# Mutating a minibinder against a bacterial DM2 domain-containing protein

The target is a bacterial DM2 domain-containing protein.

Target sequence: MAKSAEKRGKDETKAAEKTVKATGKKAGGARGGITAPVTPSPELAEIVGDKDLPRSEVVSKVWDYIKKHDLQDAKDRRQINADAKLEKIFGKKSVSMFEMNKHLSQHLTAKKA

Starting binder sequence: SPEEEMVMKASVYAQTVMERTDDPAVKAEVARLYENFEEAMEAGDPVAVMYLLRRMRELAEAL

All structures and binding effects described here are predicted by computation rather than measured in a laboratory.

## Trial 1: E4H

E4H, in the binder's first helix, is predicted to weaken binding. In the parent sequence (the best design so far), E4 rests against target W63, forms a salt bridge with K67 and hydrogen-bonds to Q72. The variant cannot be placed reliably on the target, but losing the negative charge beside K67 is a plausible cost.

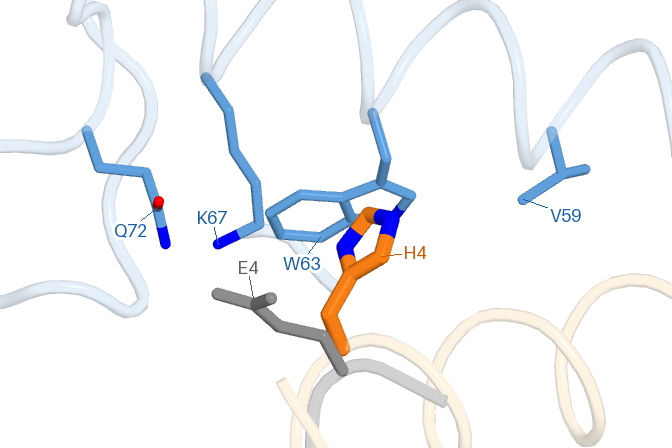
E4H laid onto the parent's pose, with the old side chain gray, the new one orange and target V59, W63, K67 and Q72 blue. Only one of the repeated predictions is pictured each time, with dashes for its possible hydrogen bonds; a bond that most other predictions lack is treated as absent in the text.

## Trial 2: E19Y and E42D

With E19Y in helix 1 and E42D in helix 2, predicted affinity falls. The parent's E19 forms a salt bridge with target R55, which tyrosine cannot do, while E42 only grazes target R78. The variant's binding geometry is uncertain, and neither mutation can be blamed alone.

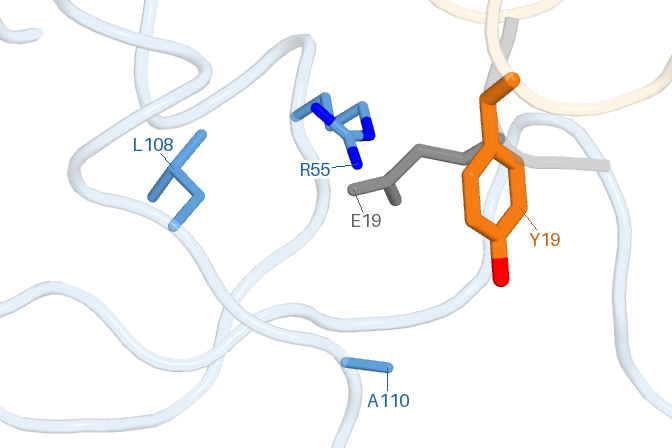
E19Y beside target R55, L108 and A110.

## Trial 3: E3G and R20A

Combining E3G and R20A, at opposite ends of helix 1, reduces predicted binding. Binder E3 pairs with target R78 and leans on M97, whereas R20 brushes target G32, G33 and A36. No dependable complex emerges, though glycine necessarily gives up the salt bridge and may also loosen the helix.

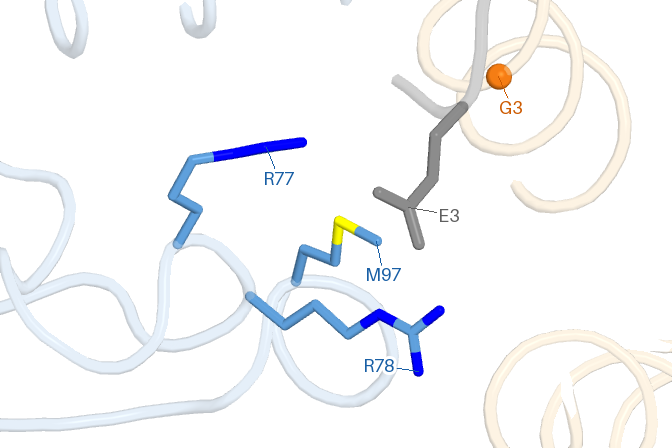
E3G laid onto the parent's pose, near target R77, R78 and M97.

## Trial 4: M8I and A60V

The variant carrying M8I and A60V is predicted to bind worse. Binder M8, in helix 1, lies against target V59, S60 and W63, and A60, in helix 3, meets target I34. Both replacements branch close to the backbone and may fit awkwardly, but there is no trustworthy pose to confirm this.

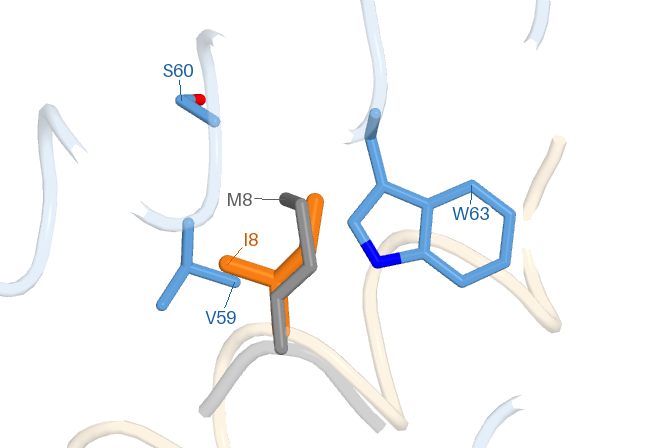
M8I beside target V59, S60 and W63.

## Trial 5: M8F and E38M

Predicted affinity falls with M8F and E38M. The first puts a rigid ring where methionine meets target V59, S60 and W63. The second replaces a helix 2 glutamate that rests on target F98. The new contacts are unresolved, so a preference for methionine's flexibility at position 8 is only one possible explanation.

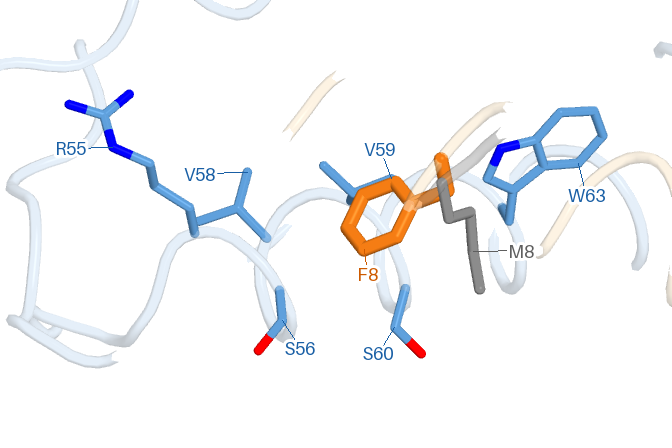
M8F laid onto the parent's pose, with target residues including V59, S60 and W63.

## Trial 6: S11N and Q15Y

S11N and Q15Y, a turn apart on helix 1, are predicted to weaken binding. The parent's S11 touches target N101, while Q15 hydrogen-bonds to target R55 and N101 and contacts S105. Enlarging both side chains might crowd this patch, although the variant has no reliable placement.

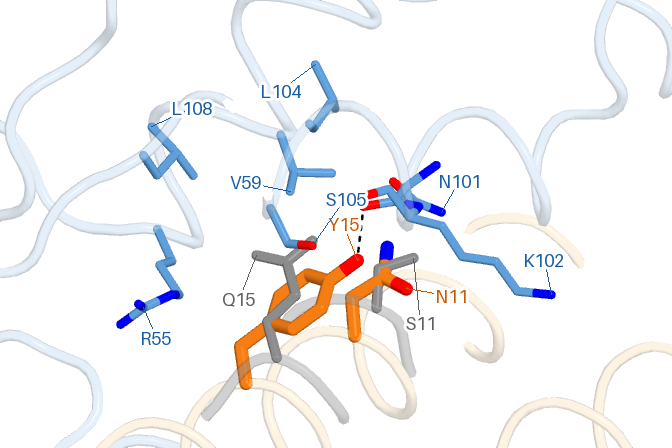
Q15Y and S11N near target R55, N101, K102 and S105.

## Trial 7: V7Q and Q15Y

Pairing V7Q with Q15Y lowers predicted affinity. Binder V7 sits against target M97 and F98, a greasy surface that probably suits a polar amide poorly. The variant's pose is uncertain. Both trials with Y15 fare worse, which casts suspicion on the ring without isolating its effect.

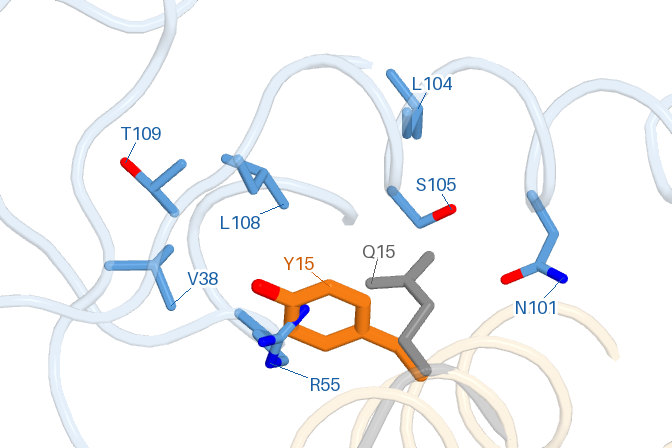
Q15Y laid onto the parent's pose, near target R55, N101, L104 and S105.

## Trial 8: M8W and E38F

With M8W and E38F, predicted binding is reduced. Large aromatics replace the side chains that meet target V59, S60 and W63 on one side and F98 on the other. No convincing arrangement shows where they go. Isoleucine, phenylalanine and tryptophan at position 8 all accompany losses, suggesting that slender methionine fits best, though each comes with a second mutation.

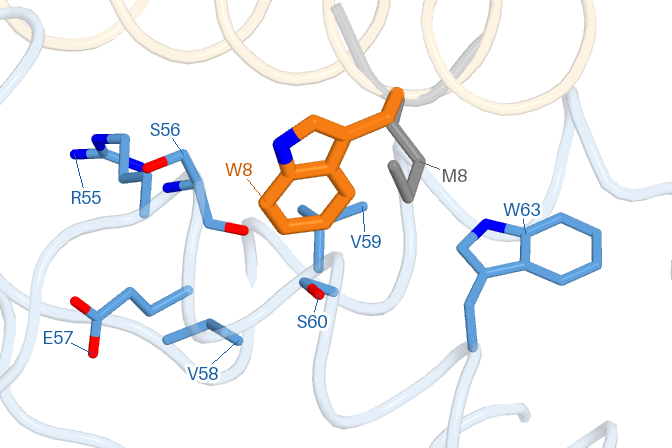
M8W laid onto the parent's pose, near target S56, V59, S60 and W63.

## Trial 9: Q15M

Q15M alone is predicted to strengthen binding greatly. Methionine gives up glutamine's hydrogen bonds to target R55 and N101 but still nestles against both. The binder shifts, bringing its R20 against target G33, while its E19 keeps the salt bridge to target R55 but loses their close packing.

A likely reading is that this site, near target V59 and L104, prefers a flexible nonpolar side chain. An amide must shed water to enter an interface, and its hydrogen bonds do not always repay that cost. Q15M joins the parent sequence.

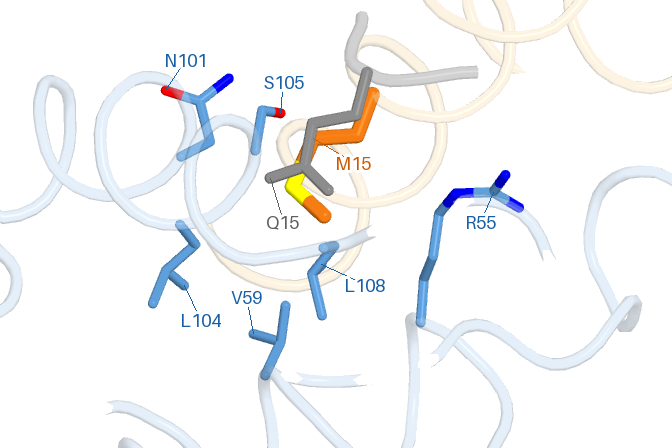
Q15M among target R55, V59, N101 and L104.

## Trial 10: S11G and E19D

Predicted affinity rises when S11G and E19D are added. Binder G11 retains little contact with target N101. The shorter D19 keeps the salt bridge to target R55 and the contact with A110, and now packs against R55 too.

As the pose adjusts, the binder's Y34 and the backbone of its V7 gain hydrogen bonds to target N101. Binder M15 reaches target S105, although V12 leaves target V59. Removing the serine side chain may let N101 settle closer, but either mutation could drive the gain. Both are carried forward.

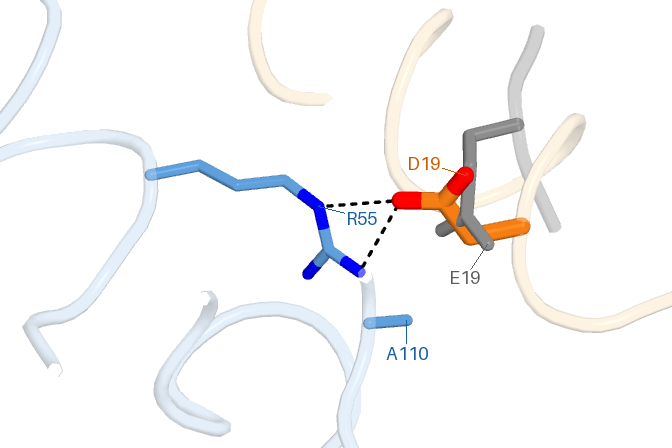
E19D beside target R55 and A110.

## Trial 11: E4F and L63I

E4F with L63I is predicted to bind far worse. In a shifted pose, phenylalanine touches target W63, Q72, R77 and M97, but the salt bridge to K67 and the hydrogen bond to Q72 are gone. Binder position 63, at the chain's end, makes no lasting contact in either form. As with E4H, the result suggests that the acid matters, and extra packing does not appear to replace it.

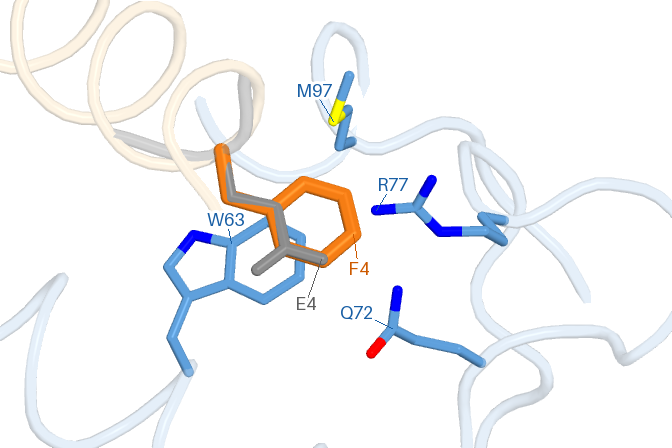
E4F with the old binder laid onto the new pose, near target W63, Q72, R77 and M97.

## Trial 12: V7M and R55Q

The binder mutations V7M and R55Q sharply reduce predicted binding. The parent's V7 fits against target M97 and F98 while its backbone hydrogen-bonds to target N101. The binder's own R55, in helix 3, has no stable target contact. A longer side chain at position 7 could disrupt that close approach, but the variant's placement is too uncertain to tell.

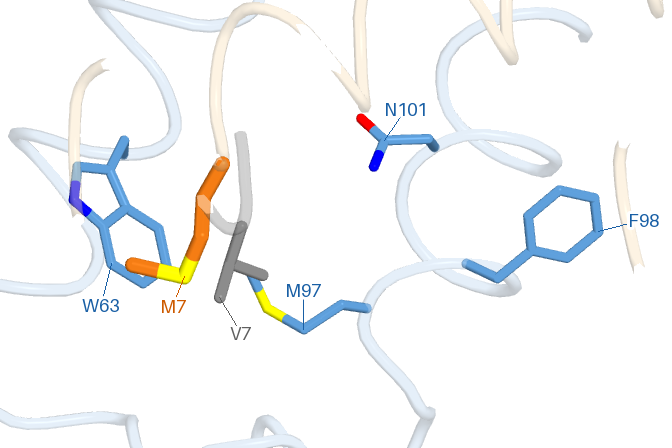
V7M near target W63, M97, F98 and N101.

## Trial 13: A14Y and D19G

Predicted binding improves with A14Y and D19G, both in helix 1. Alanine makes no steady contact, whereas tyrosine extends to target K102 and S105. Glycine surrenders the salt bridge to target R55, only skimming it and A110. The binder shifts so that its V12 and M15 both meet target V59, and the M15 backbone hydrogen-bonds to target R55.

An aromatic ring can lie along the hydrocarbon part of a lysine, so the new packing plausibly outweighs the lost charge pair. Both mutations enter the parent sequence.

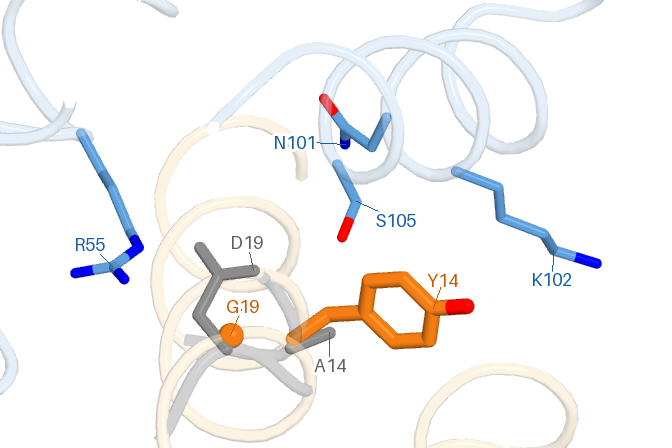
D19G and A14Y with the old binder laid onto the new pose, near target R55, N101, K102 and S105.

## Trial 14: Y14K and L52N

Y14K and L52N together cause a large fall in predicted affinity. Lysine scarcely reaches target K102 and loses S105, and the hydrogen bond from the binder's M15 backbone to target R55 disappears. This supports a role for the ring, and a positive charge near K102 may be unwelcome. Binder position 52 has no steady target contact before or after, but asparagine could destabilize helix 3.

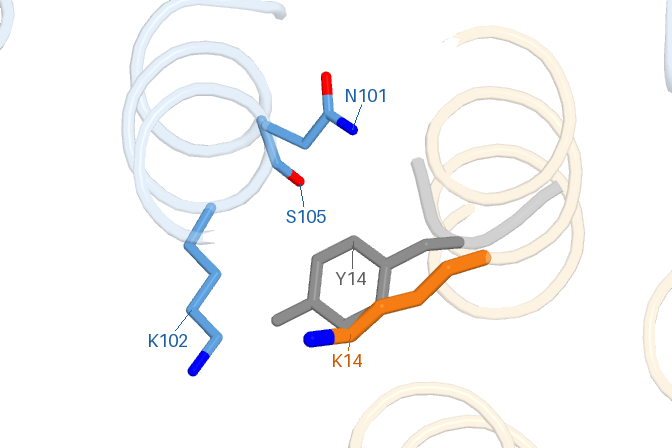
Y14K beside target N101, K102 and S105.

## Trial 15: M15E and M41F

M15E with M41F is predicted to weaken binding severely. The parent's M15 touches target R55, V59, N101, L104 and S105, of which glutamate keeps only S105. It forms no salt bridge despite the nearby arginine.

In helix 2, binder F41 contacts target R78, M97 and F98, but lacks the backbone hydrogen bond that M41 makes to R78. Given the effect of Q15M alone, lost nonpolar packing at position 15 is the likelier main cause.

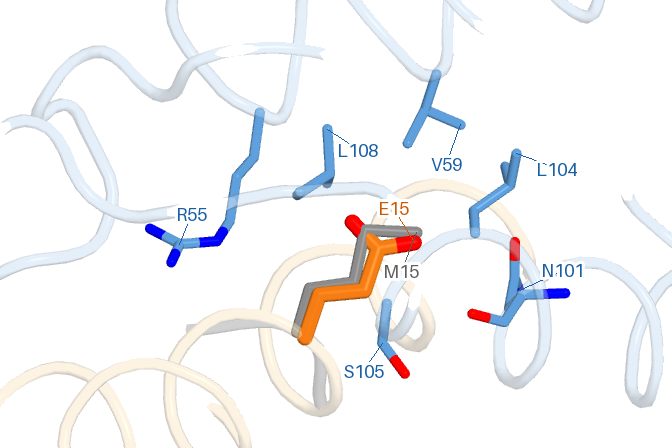
M15E among target R55, V59, N101, L104 and S105.

## Trial 16: E4K and E61P

The E4K and E61P variant is predicted to bind worse. Lysine still rests on target W63 but puts a like charge beside K67. Proline largely loses the packing of binder E61 against target R31 and I34, and may distort the end of helix 3. In the altered pose, binder E3 gains packing against target R78 while V12 loses target V59. Either mutation could contribute.

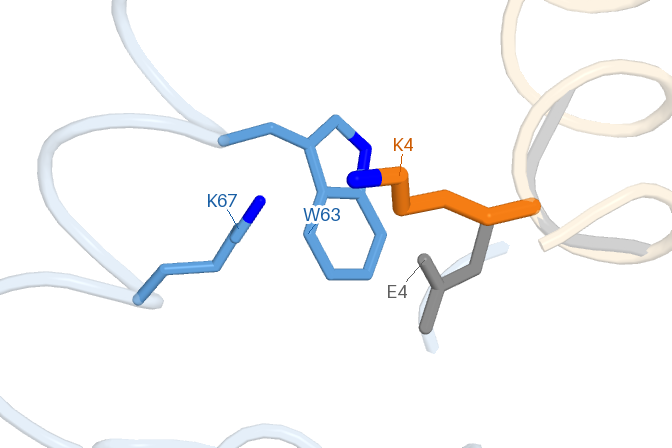
E4K with the old binder laid onto the new pose, beside target W63 and K67.

## Trial 17: E4D and E42Y

With E4D and E42Y, predicted binding is essentially unchanged. The pose shifts, and aspartate keeps the contact with target W63 and the salt bridge to K67, losing the Q72 hydrogen bond but pairing with R77. Binder Y42 settles against target R78 and F98, where glutamate only grazed R78. The added contacts bring no clear net gain, though the result fits a preference for an acid at position 4. The parent sequence stays.

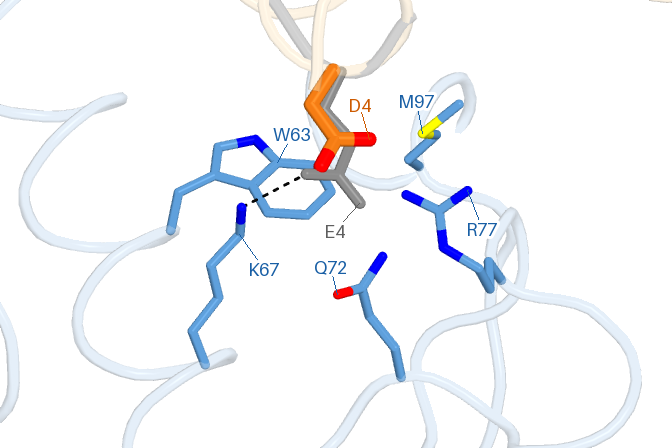
E4D with the old binder laid onto the new pose, near target W63, K67, Q72 and R77.

## The best design

The best design comes from trial 13 and is predicted to bind far better than the start. It carries S11G, A14Y, Q15M and E19G, the last by way of aspartate.

Final sequence: SPEEEMVMKAGVYYMTVMGRTDDPAVKAEVARLYENFEEAMEAGDPVAVMYLLRRMRELAEAL

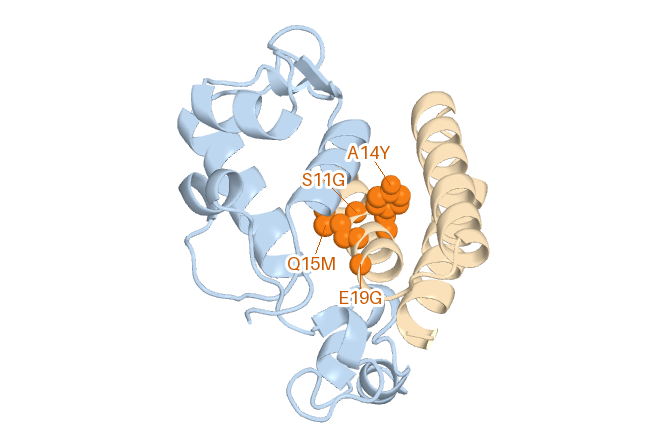
The whole final complex, with the target pale blue, the binder pale orange and side chains that differ from the start as orange spheres.

## What this target wants from a binder

Most clearly, the predictions favor a flexible nonpolar side chain at binder position 15, facing target R55, V59, N101, L104 and S105. Methionine far outperforms glutamine, and variants with tyrosine or glutamate fare poorly. They also favor an acid at position 4, opposite target K67, over histidine, phenylalanine or lysine.

Paired mutations give more tentative support to compact V7 against target M97 and F98, unbranched M8 against target V59 and W63, tiny G11 near target N101, and aromatic Y14 along target K102. Binder E3 appears worth keeping beside target R78, while the salt bridge at position 19 is dispensable when Y14 is present.

Beyond helix 1, binder Y34, F37, E38 and M41 surround target F98, and binder A60 and E61 cover target I34, though no trial isolates their preferences. Overall, the predictions argue against rings at positions 8 and 15, longer side chains at position 7, and trading the negative charge at position 4 for more contact surface.